The target was a DUF3887 domain-containing protein from Alphaproteobacteria, and the starting design was a nanobody of 126 residues. Every structure and binding effect here was computed, and none was measured.

The target sequence: MENNFGKLGANQIEALQKAQPIVDAILKAQDDGDYDTFCSYFEGALKQNITKDDFHKNQQNIENSMGKVIKTHFVTSLKRAGLVGLVYKCKFSKSDDDFMVTITFNDNSDPLMATGIWIS

The starting nanobody: EVQLVESGGGLVQPGGSLRLSCAASGFTFSSYYMSWVRQAPGKGLEWIGRIKNEEFTFYNPSLKSLVTISRDNSKNTLYLQMNSLRAEDTATYYCARDAAHMGYSASGGFEFLDYWGQGTTVTVSS

Structure prediction before any mutation:
């Protein structure tokens, strides 16, 4: 089973090495409510899909109900045409539940740019 | 079983208003975000917005001036109010249950809309 991750690398290990600092920075920016830093890691179309006010409202909702990220554990990668998804199991500070965080990347951008993030 | 049934579609003149309803059953309605999505003829899906409650209601920025999403948890019903309708608002409108705590996409992904209604058709025409 061969996985070509585009500019993220030849395999999952290389993809993680390149993406992990960006994933960490995205999650920290979300925790901090830092809209400008958060958006800087995403393709520019993200600002067209969410306002600064809505971003802050979402951050407050997550912080009040779940808290902030305290632990992340990589689970798997997903291959899609033009995209690479990275899936993490995360712990948040106000909950005993496990949460799934999925972050997708454009596999052909330089610098490496995220295209989406979901917490479920 | 989860069921979502949209109603209230029909023919409306340009400049008119319409209120769509979505009756929900088979799950704890108040525990979920709910979304509205539309699909114009020959076009892709367009997310309209999502609501948990009055404090946490979010809209597609390109549509925010057209629509208002509300819900009545005592009636297990989701609502979409549309005003100043134009021919380009002609579409099938779907309600969907939204399982994500948070989601952002540069491309407008729908990955956490897990149950969808059959849709109700709105036609804006003289």

We count residues sequentially along each chain, without an antibody numbering scheme. In the starting model, the binder's CDR3 loop lay along a target strand, with His101, Met102, Tyr104 and Ala106 making backbone hydrogen bonds to the stretch from target Thr115 to Ile119. Binder Ser105, Glu111 and Phe112 gathered around target Trp118. Meanwhile, Tyr33 from CDR1 and Phe56 and Phe58 from CDR2 faced a target helix carrying Asp54, Lys57, Asn58 and Asn61.

Each variant was made from the best design so far, the parent, and its changes were carried forward only if it ranked higher.

## Position 56

We began in CDR2 with p.Phe56Tyr, where the phenylalanine had rested against target Lys57 and Asn61. Introducing it gave us an improvement in predicted binding, and this variant became the parent. The tyrosine kept both contacts, reached target Gln60 and hydrogen-bonded to Asn64. Its hydroxyl probably suited this polar helix, adding a bond without giving up the ring.

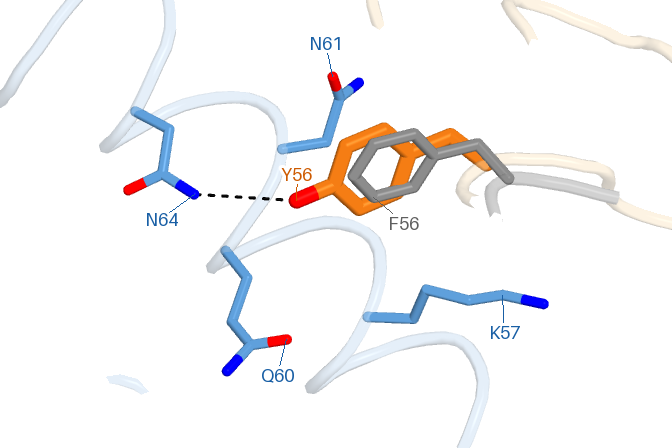
Here is p.Phe56Tyr, old side chain gray and new one orange, with target Lys57, Gln60, Asn61 and Asn64 in blue. The close-ups each come from a single predicted structure, whose polar contacts are dashed; the discussion ignores those that don't recur across predictions.

## Positions 58 and 102

Next came p.Phe58Gln + p.Met102Ser. Binder Phe58 had covered target Asp54, Lys57 and Asn58, while Met102 nestled among target Gln30, Asn58, Ile62, Ile117 and Ile119. The computed verdict was a large regression from the parent. The binder could not be placed reliably. Losing two hydrophobic side chains was a plausible cause, though their shares were unclear.

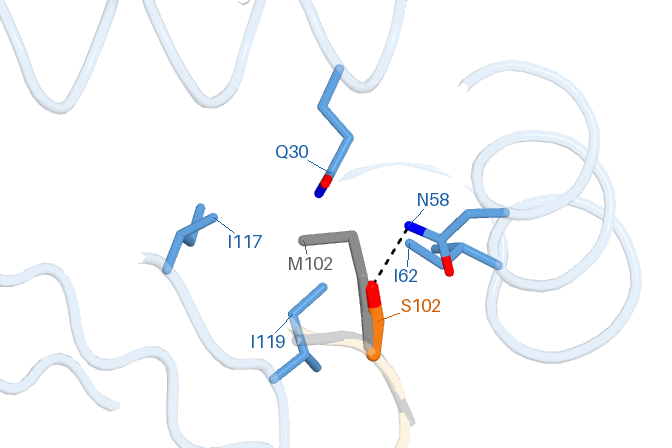
This shows p.Met102Ser among target Gln30, Asn58, Ile62, Ile117 and Ile119.

## Position 105

In CDR3, p.Ser105Phe replaced a small residue touching target Trp118. According to the prediction, it made the binder worse at holding the target. The phenylalanine still met Trp118, but hydrogen bonds vanished between binder Lys52 and target Asn61, and binder Tyr56 and target Asn64. The extra bulk may have shifted how the nanobody sat.

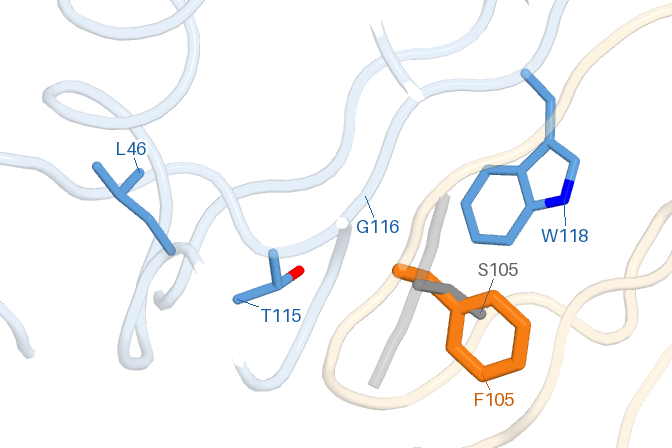
Here p.Ser105Phe appears beside target Leu46, Thr115, Gly116 and Trp118.

## Position 57

With p.Thr57Ile we changed a CDR2 residue whose backbone hydrogen-bonded to target Lys57. In the model, this variant seemed to bind about as strongly as the parent, which stayed. The bond survived, as a backbone bond often can. Binder Tyr104 gained contact with target Phe55, and binder Ser105 a backbone bond to target Asn49, without apparent benefit.

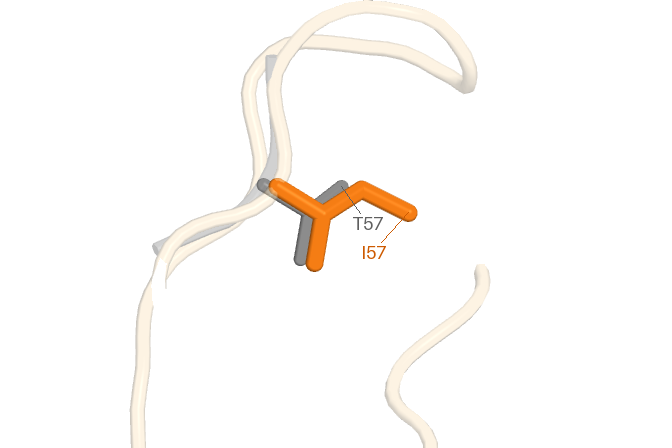
This is p.Thr57Ile, with no target residue close enough to draw.

## Positions 55 and 101

In p.Glu55Trp + p.His101Asn, the CDR2 glutamate had only grazed target Lys57, whereas the CDR3 histidine lay against target Met66, Phe99, Ile119 and Ser120. The predicted effect was much weaker binding, with no dependable arrangement of the complex. Asparagine may have been too small and polar for that largely greasy patch, but the bulky tryptophan could also have been responsible.

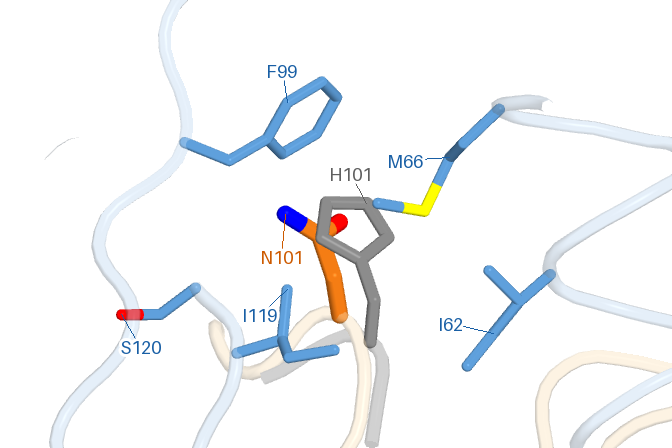
Target Ile62, Met66, Phe99, Ile119 and Ser120 surround p.His101Asn.

## Positions 58 and 105

The pair p.Phe58Trp + p.Ser105Gly enlarged the ring over target Asp54, Lys57 and Asn58 and removed the side chain beside target Trp118. What we got was a steep decline in predicted binding. The binder's placement became uncertain. Tryptophan might have crowded the helix, or glycine loosened CDR3; neither was tested alone.

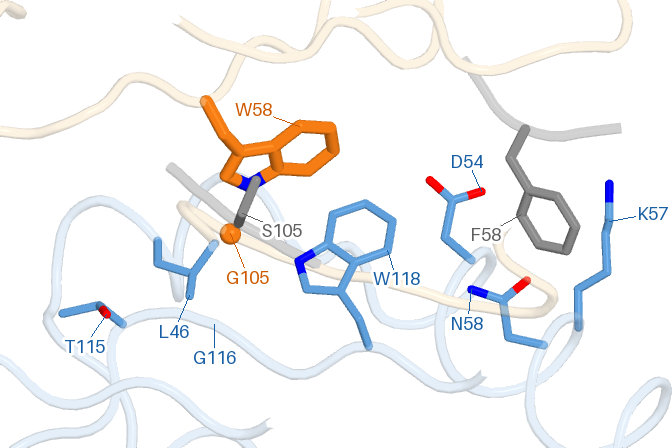
We see p.Phe58Trp + p.Ser105Gly with target residues including Asp54, Lys57, Asn58 and Trp118.

## Positions 52 and 56

Both changes in p.Lys52Gln + p.Tyr56Gln fell in CDR2. The lysine had hydrogen-bonded to target Asn61, and the tyrosine had touched target Lys57, Gln60, Asn61 and Asn64. Against the parent, the prediction was a severe regression. No trustworthy contacts emerged. Glutamine can form hydrogen bonds, so the missing charge, the missing ring or both may have mattered.

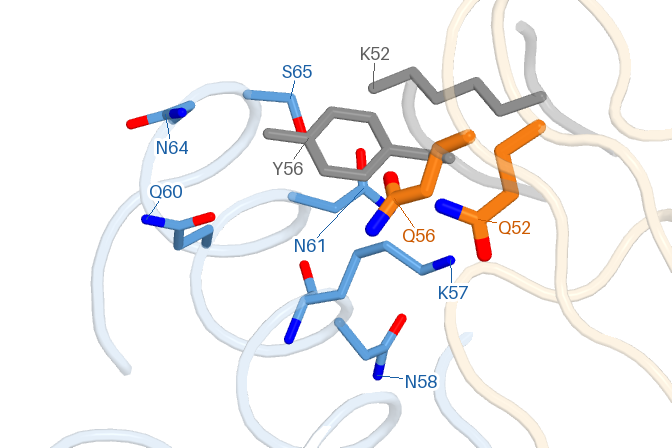
Laid onto the parent's pose, p.Lys52Gln + p.Tyr56Gln appears near target Lys57, Gln60, Asn61 and Asn64.

## Isoleucine at 58

The single change p.Phe58Ile replaced the CDR2 ring lying across target Asp54, Lys57 and Asn58. According to the prediction, the binder became far worse at holding the target, and it found no convincing position. Hydrophobicity alone was apparently insufficient: a branched side chain lacks phenylalanine's flat face.

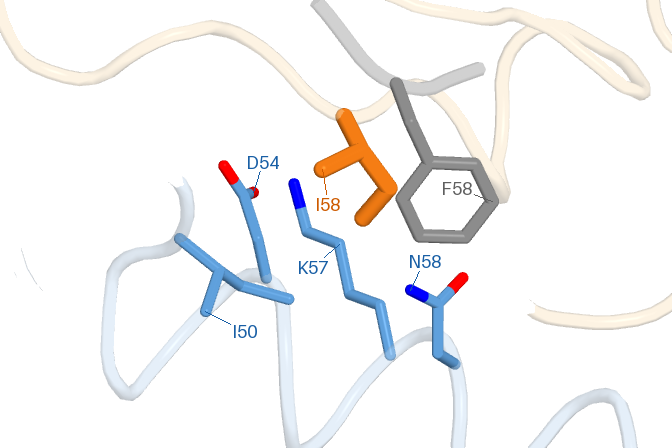
This shows p.Phe58Ile with target Ile50, Asp54, Lys57 and Asn58.

## Positions 57 and 104

Then came p.Thr57Gln + p.Tyr104Arg. The threonine's backbone had bonded to target Lys57, and the CDR3 tyrosine sat among target Phe38, Ile50 and Ile117. The modelled variant seemed to bind far less strongly than the parent, and its contacts were unresolved. Since position 57 had tolerated isoleucine, a charge in that hydrophobic pocket was the likelier, though unproven, cause.

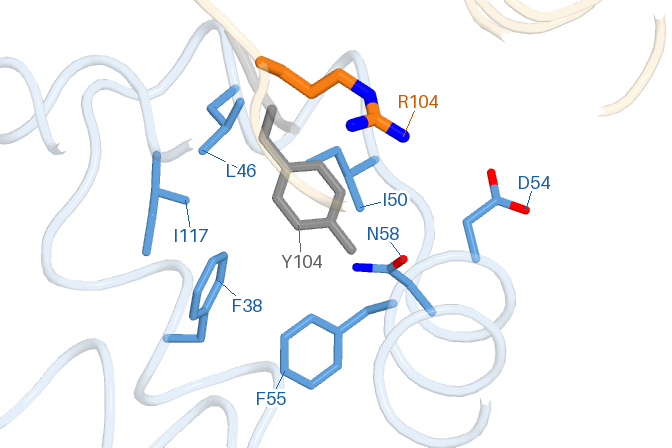
Here is p.Tyr104Arg with target residues including Phe38, Leu46, Ile50 and Ile117.

## Positions 101 and 103

Within CDR3, p.His101Ile + p.Gly103Met changed the histidine against target Met66, Phe99, Ile119 and Ser120, and a glycine that just brushed target Ile117 and Trp118. The expected effect was stronger binding, and this became the parent. Binder Ile101 kept the histidine's contacts, including the backbone bond to Ile119, while Met103 settled against target Trp118. Both plausibly improved the hydrophobic fit, but neither could be credited separately.

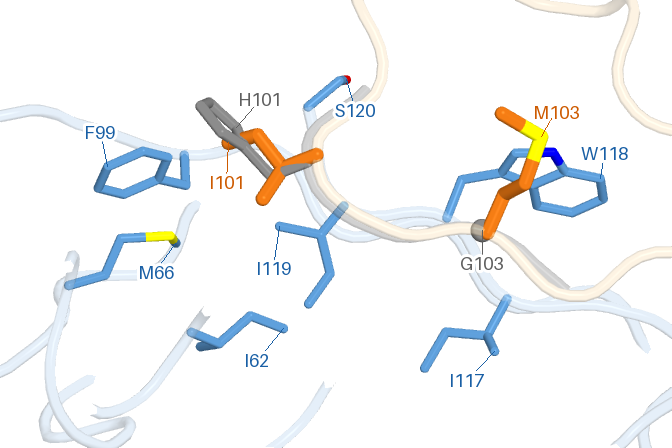
We see p.His101Ile + p.Gly103Met beside target Met66, Phe99 and Ile117 through Ser120.

## Threonine at 58

With p.Phe58Thr, a small polar residue replaced the ring on target Asp54, Lys57 and Asn58. Introducing it brought a sharp decline in computed binding. The model offered no reliable docking, perhaps because threonine covered too little of the helix.

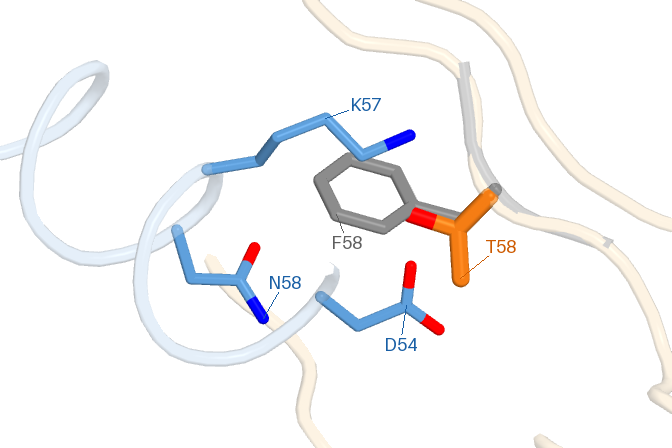
Laid onto the parent's pose, p.Phe58Thr faces target Asp54, Lys57 and Asn58.

## Position 112

In p.Phe112Tyr, a hydroxyl joined the CDR3 ring that touched target Met100, Trp118 and Ser120. The predicted result was essentially no change from the parent, so phenylalanine stayed. Tyrosine met the same residues, suggesting that the ring did the work and the hydroxyl added little.

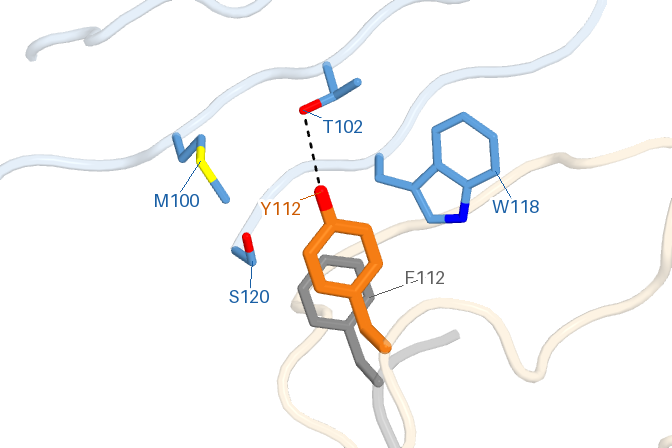
Target Met100, Thr102, Trp118 and Ser120 appear around p.Phe112Tyr.

## Arginine at 33

Over in CDR1, p.Tyr33Arg replaced a tyrosine hydrogen-bonded to target Asn61. The prediction made this binder much worse at holding the target. Arginine found no lasting partner, and binder Phe112 lost touch with target Met100. Trading a ring for a flexible, charged chain may have unsettled the neighbouring loops.

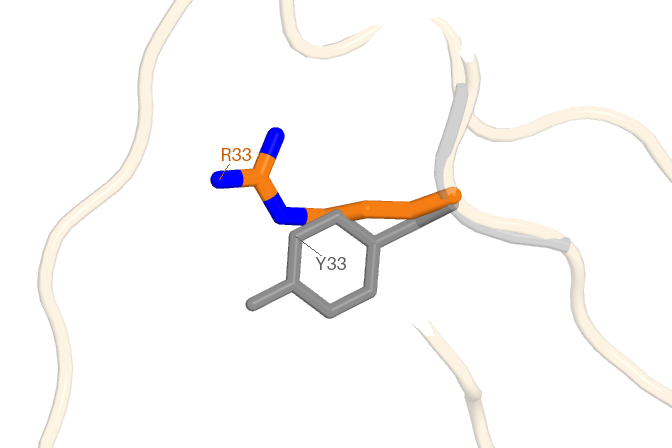
This is p.Tyr33Arg, with the parent laid onto the new pose and no target residue near enough to draw.

## Serine at 58

The change p.Phe58Ser put serine where phenylalanine had met target Asp54, Lys57 and Asn58. It seemed from the calculation that this variant bound far less strongly than the parent. Its orientation was left in doubt. Like threonine, serine probably could not replace the ring's packing surface.

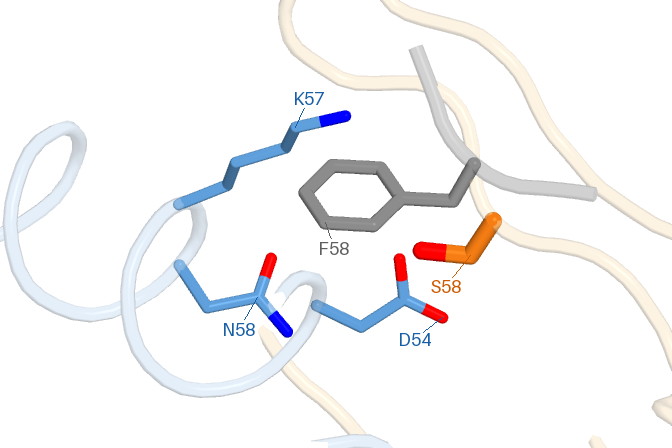
Here p.Phe58Ser is drawn with target Asp54, Lys57 and Asn58.

## Leucine at 104

Next was p.Tyr104Leu. In this parent, the tyrosine touched target Phe38, Leu46, Ile50, Phe55 and Ile117 and hydrogen-bonded to Asn58. The likely effect, as modelled, was much weaker binding. Leucine retained Phe38, Ile50 and Ile117, along with the backbone bond to Ile117, but lost the rest. The pocket appeared to need tyrosine's reach, and perhaps its polar tip.

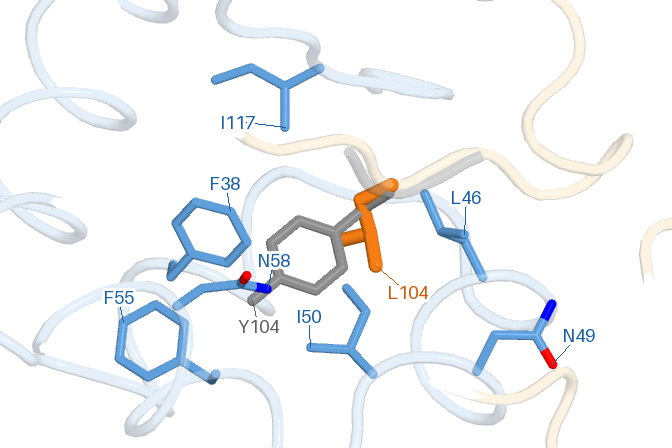
We see p.Tyr104Leu among target Phe38, Leu46, Asn49, Ile50, Phe55, Asn58 and Ile117.

## Glutamine at 52

On its own, p.Lys52Gln altered the CDR2 lysine bonded to target Asn61. Introducing it gave a large decline in predicted binding. Yet glutamine also bonded to Asn61, so the contacts did not explain the loss. Lysine's charge or length may have mattered.

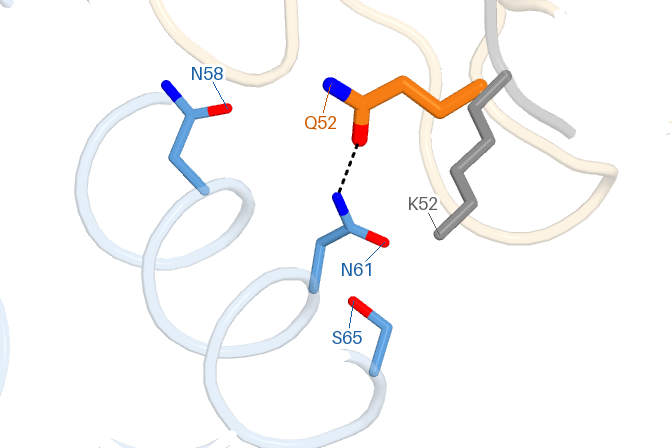
This shows p.Lys52Gln near target Asn58, Asn61 and Ser65.

## Leucine at 58

With p.Phe58Leu, an aliphatic side chain replaced the ring against target Asp54, Lys57 and Asn58. The computed outcome was a major regression from the parent, without a credible binding geometry. As with isoleucine, the site seemed to require phenylalanine's shape as well as its greasiness.

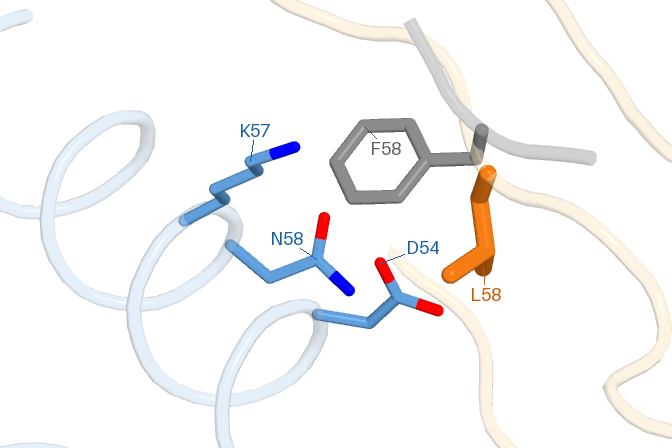
Target Asp54, Lys57 and Asn58 appear beside p.Phe58Leu.

## Tryptophan at 33

In p.Tyr33Trp, a larger ring replaced the CDR1 tyrosine bonded to target Asn61. According to the prediction, the binder became better at holding the target, and the change was kept. Tryptophan lost the hydrogen bond and only skimmed Asn61, so direct contacts did not account for the gain. Taken with the arginine result, this suggested that a broad ring might support the binder's own loops.

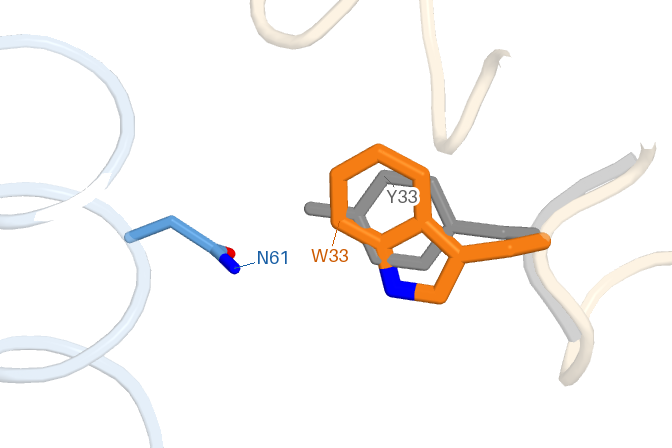
Here is p.Tyr33Trp next to target Asn61.

## What the predictions favored

The best design overall carried p.Tyr33Trp + p.Phe56Tyr + p.His101Ile + p.Gly103Met. Its predicted binding was far better than the start's, although confidence in the modelled interface was moderate.

Its sequence: EVQLVESGGGLVQPGGSLRLSCAASGFTFSSYWMSWVRQAPGKGLEWIGRIKNEEYTFYNPSLKSLVTISRDNSKNTLYLQMNSLRAEDTATYYCARDAAIMMYSASGGFEFLDYWGQGTTVTVSS

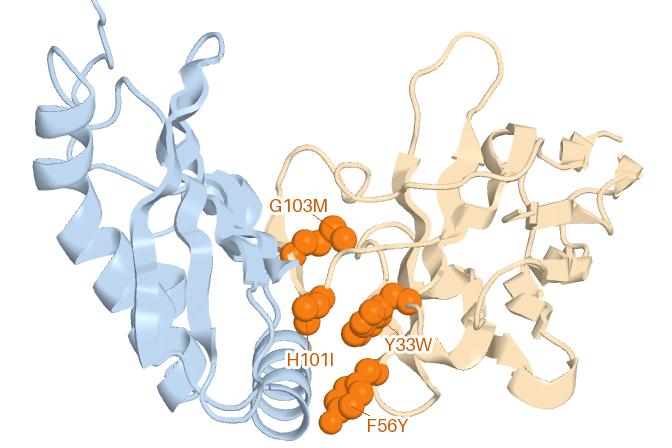
The whole complex shows the target in pale blue and the binder in pale orange, with side chains changed from the start as orange spheres.

So what did this target want? Along its strand, the predictions favored a CDR3 that paired backbone to backbone with target Ile117 and Ile119 and covered the hydrophobic surface alongside. That meant tyrosine at binder position 104, with Ile101, Met102 and Met103 beside it, though those three were never changed singly. Near target Trp118, serine did better than phenylalanine at binder position 105, and either phenylalanine or tyrosine served at 112.

On the helix side, they favored binder Phe58, for which no replacement tried came close, together with Lys52, Tyr56 and a large aromatic residue at 33. Position 57 bonded through its backbone and tolerated isoleucine. The things to avoid were aliphatic or small polar residues at 58, loss of the tyrosine at 104, bulk at 105, arginine at 33 and glutamine at 52, and, less certainly, small polar side chains at 101 and 102.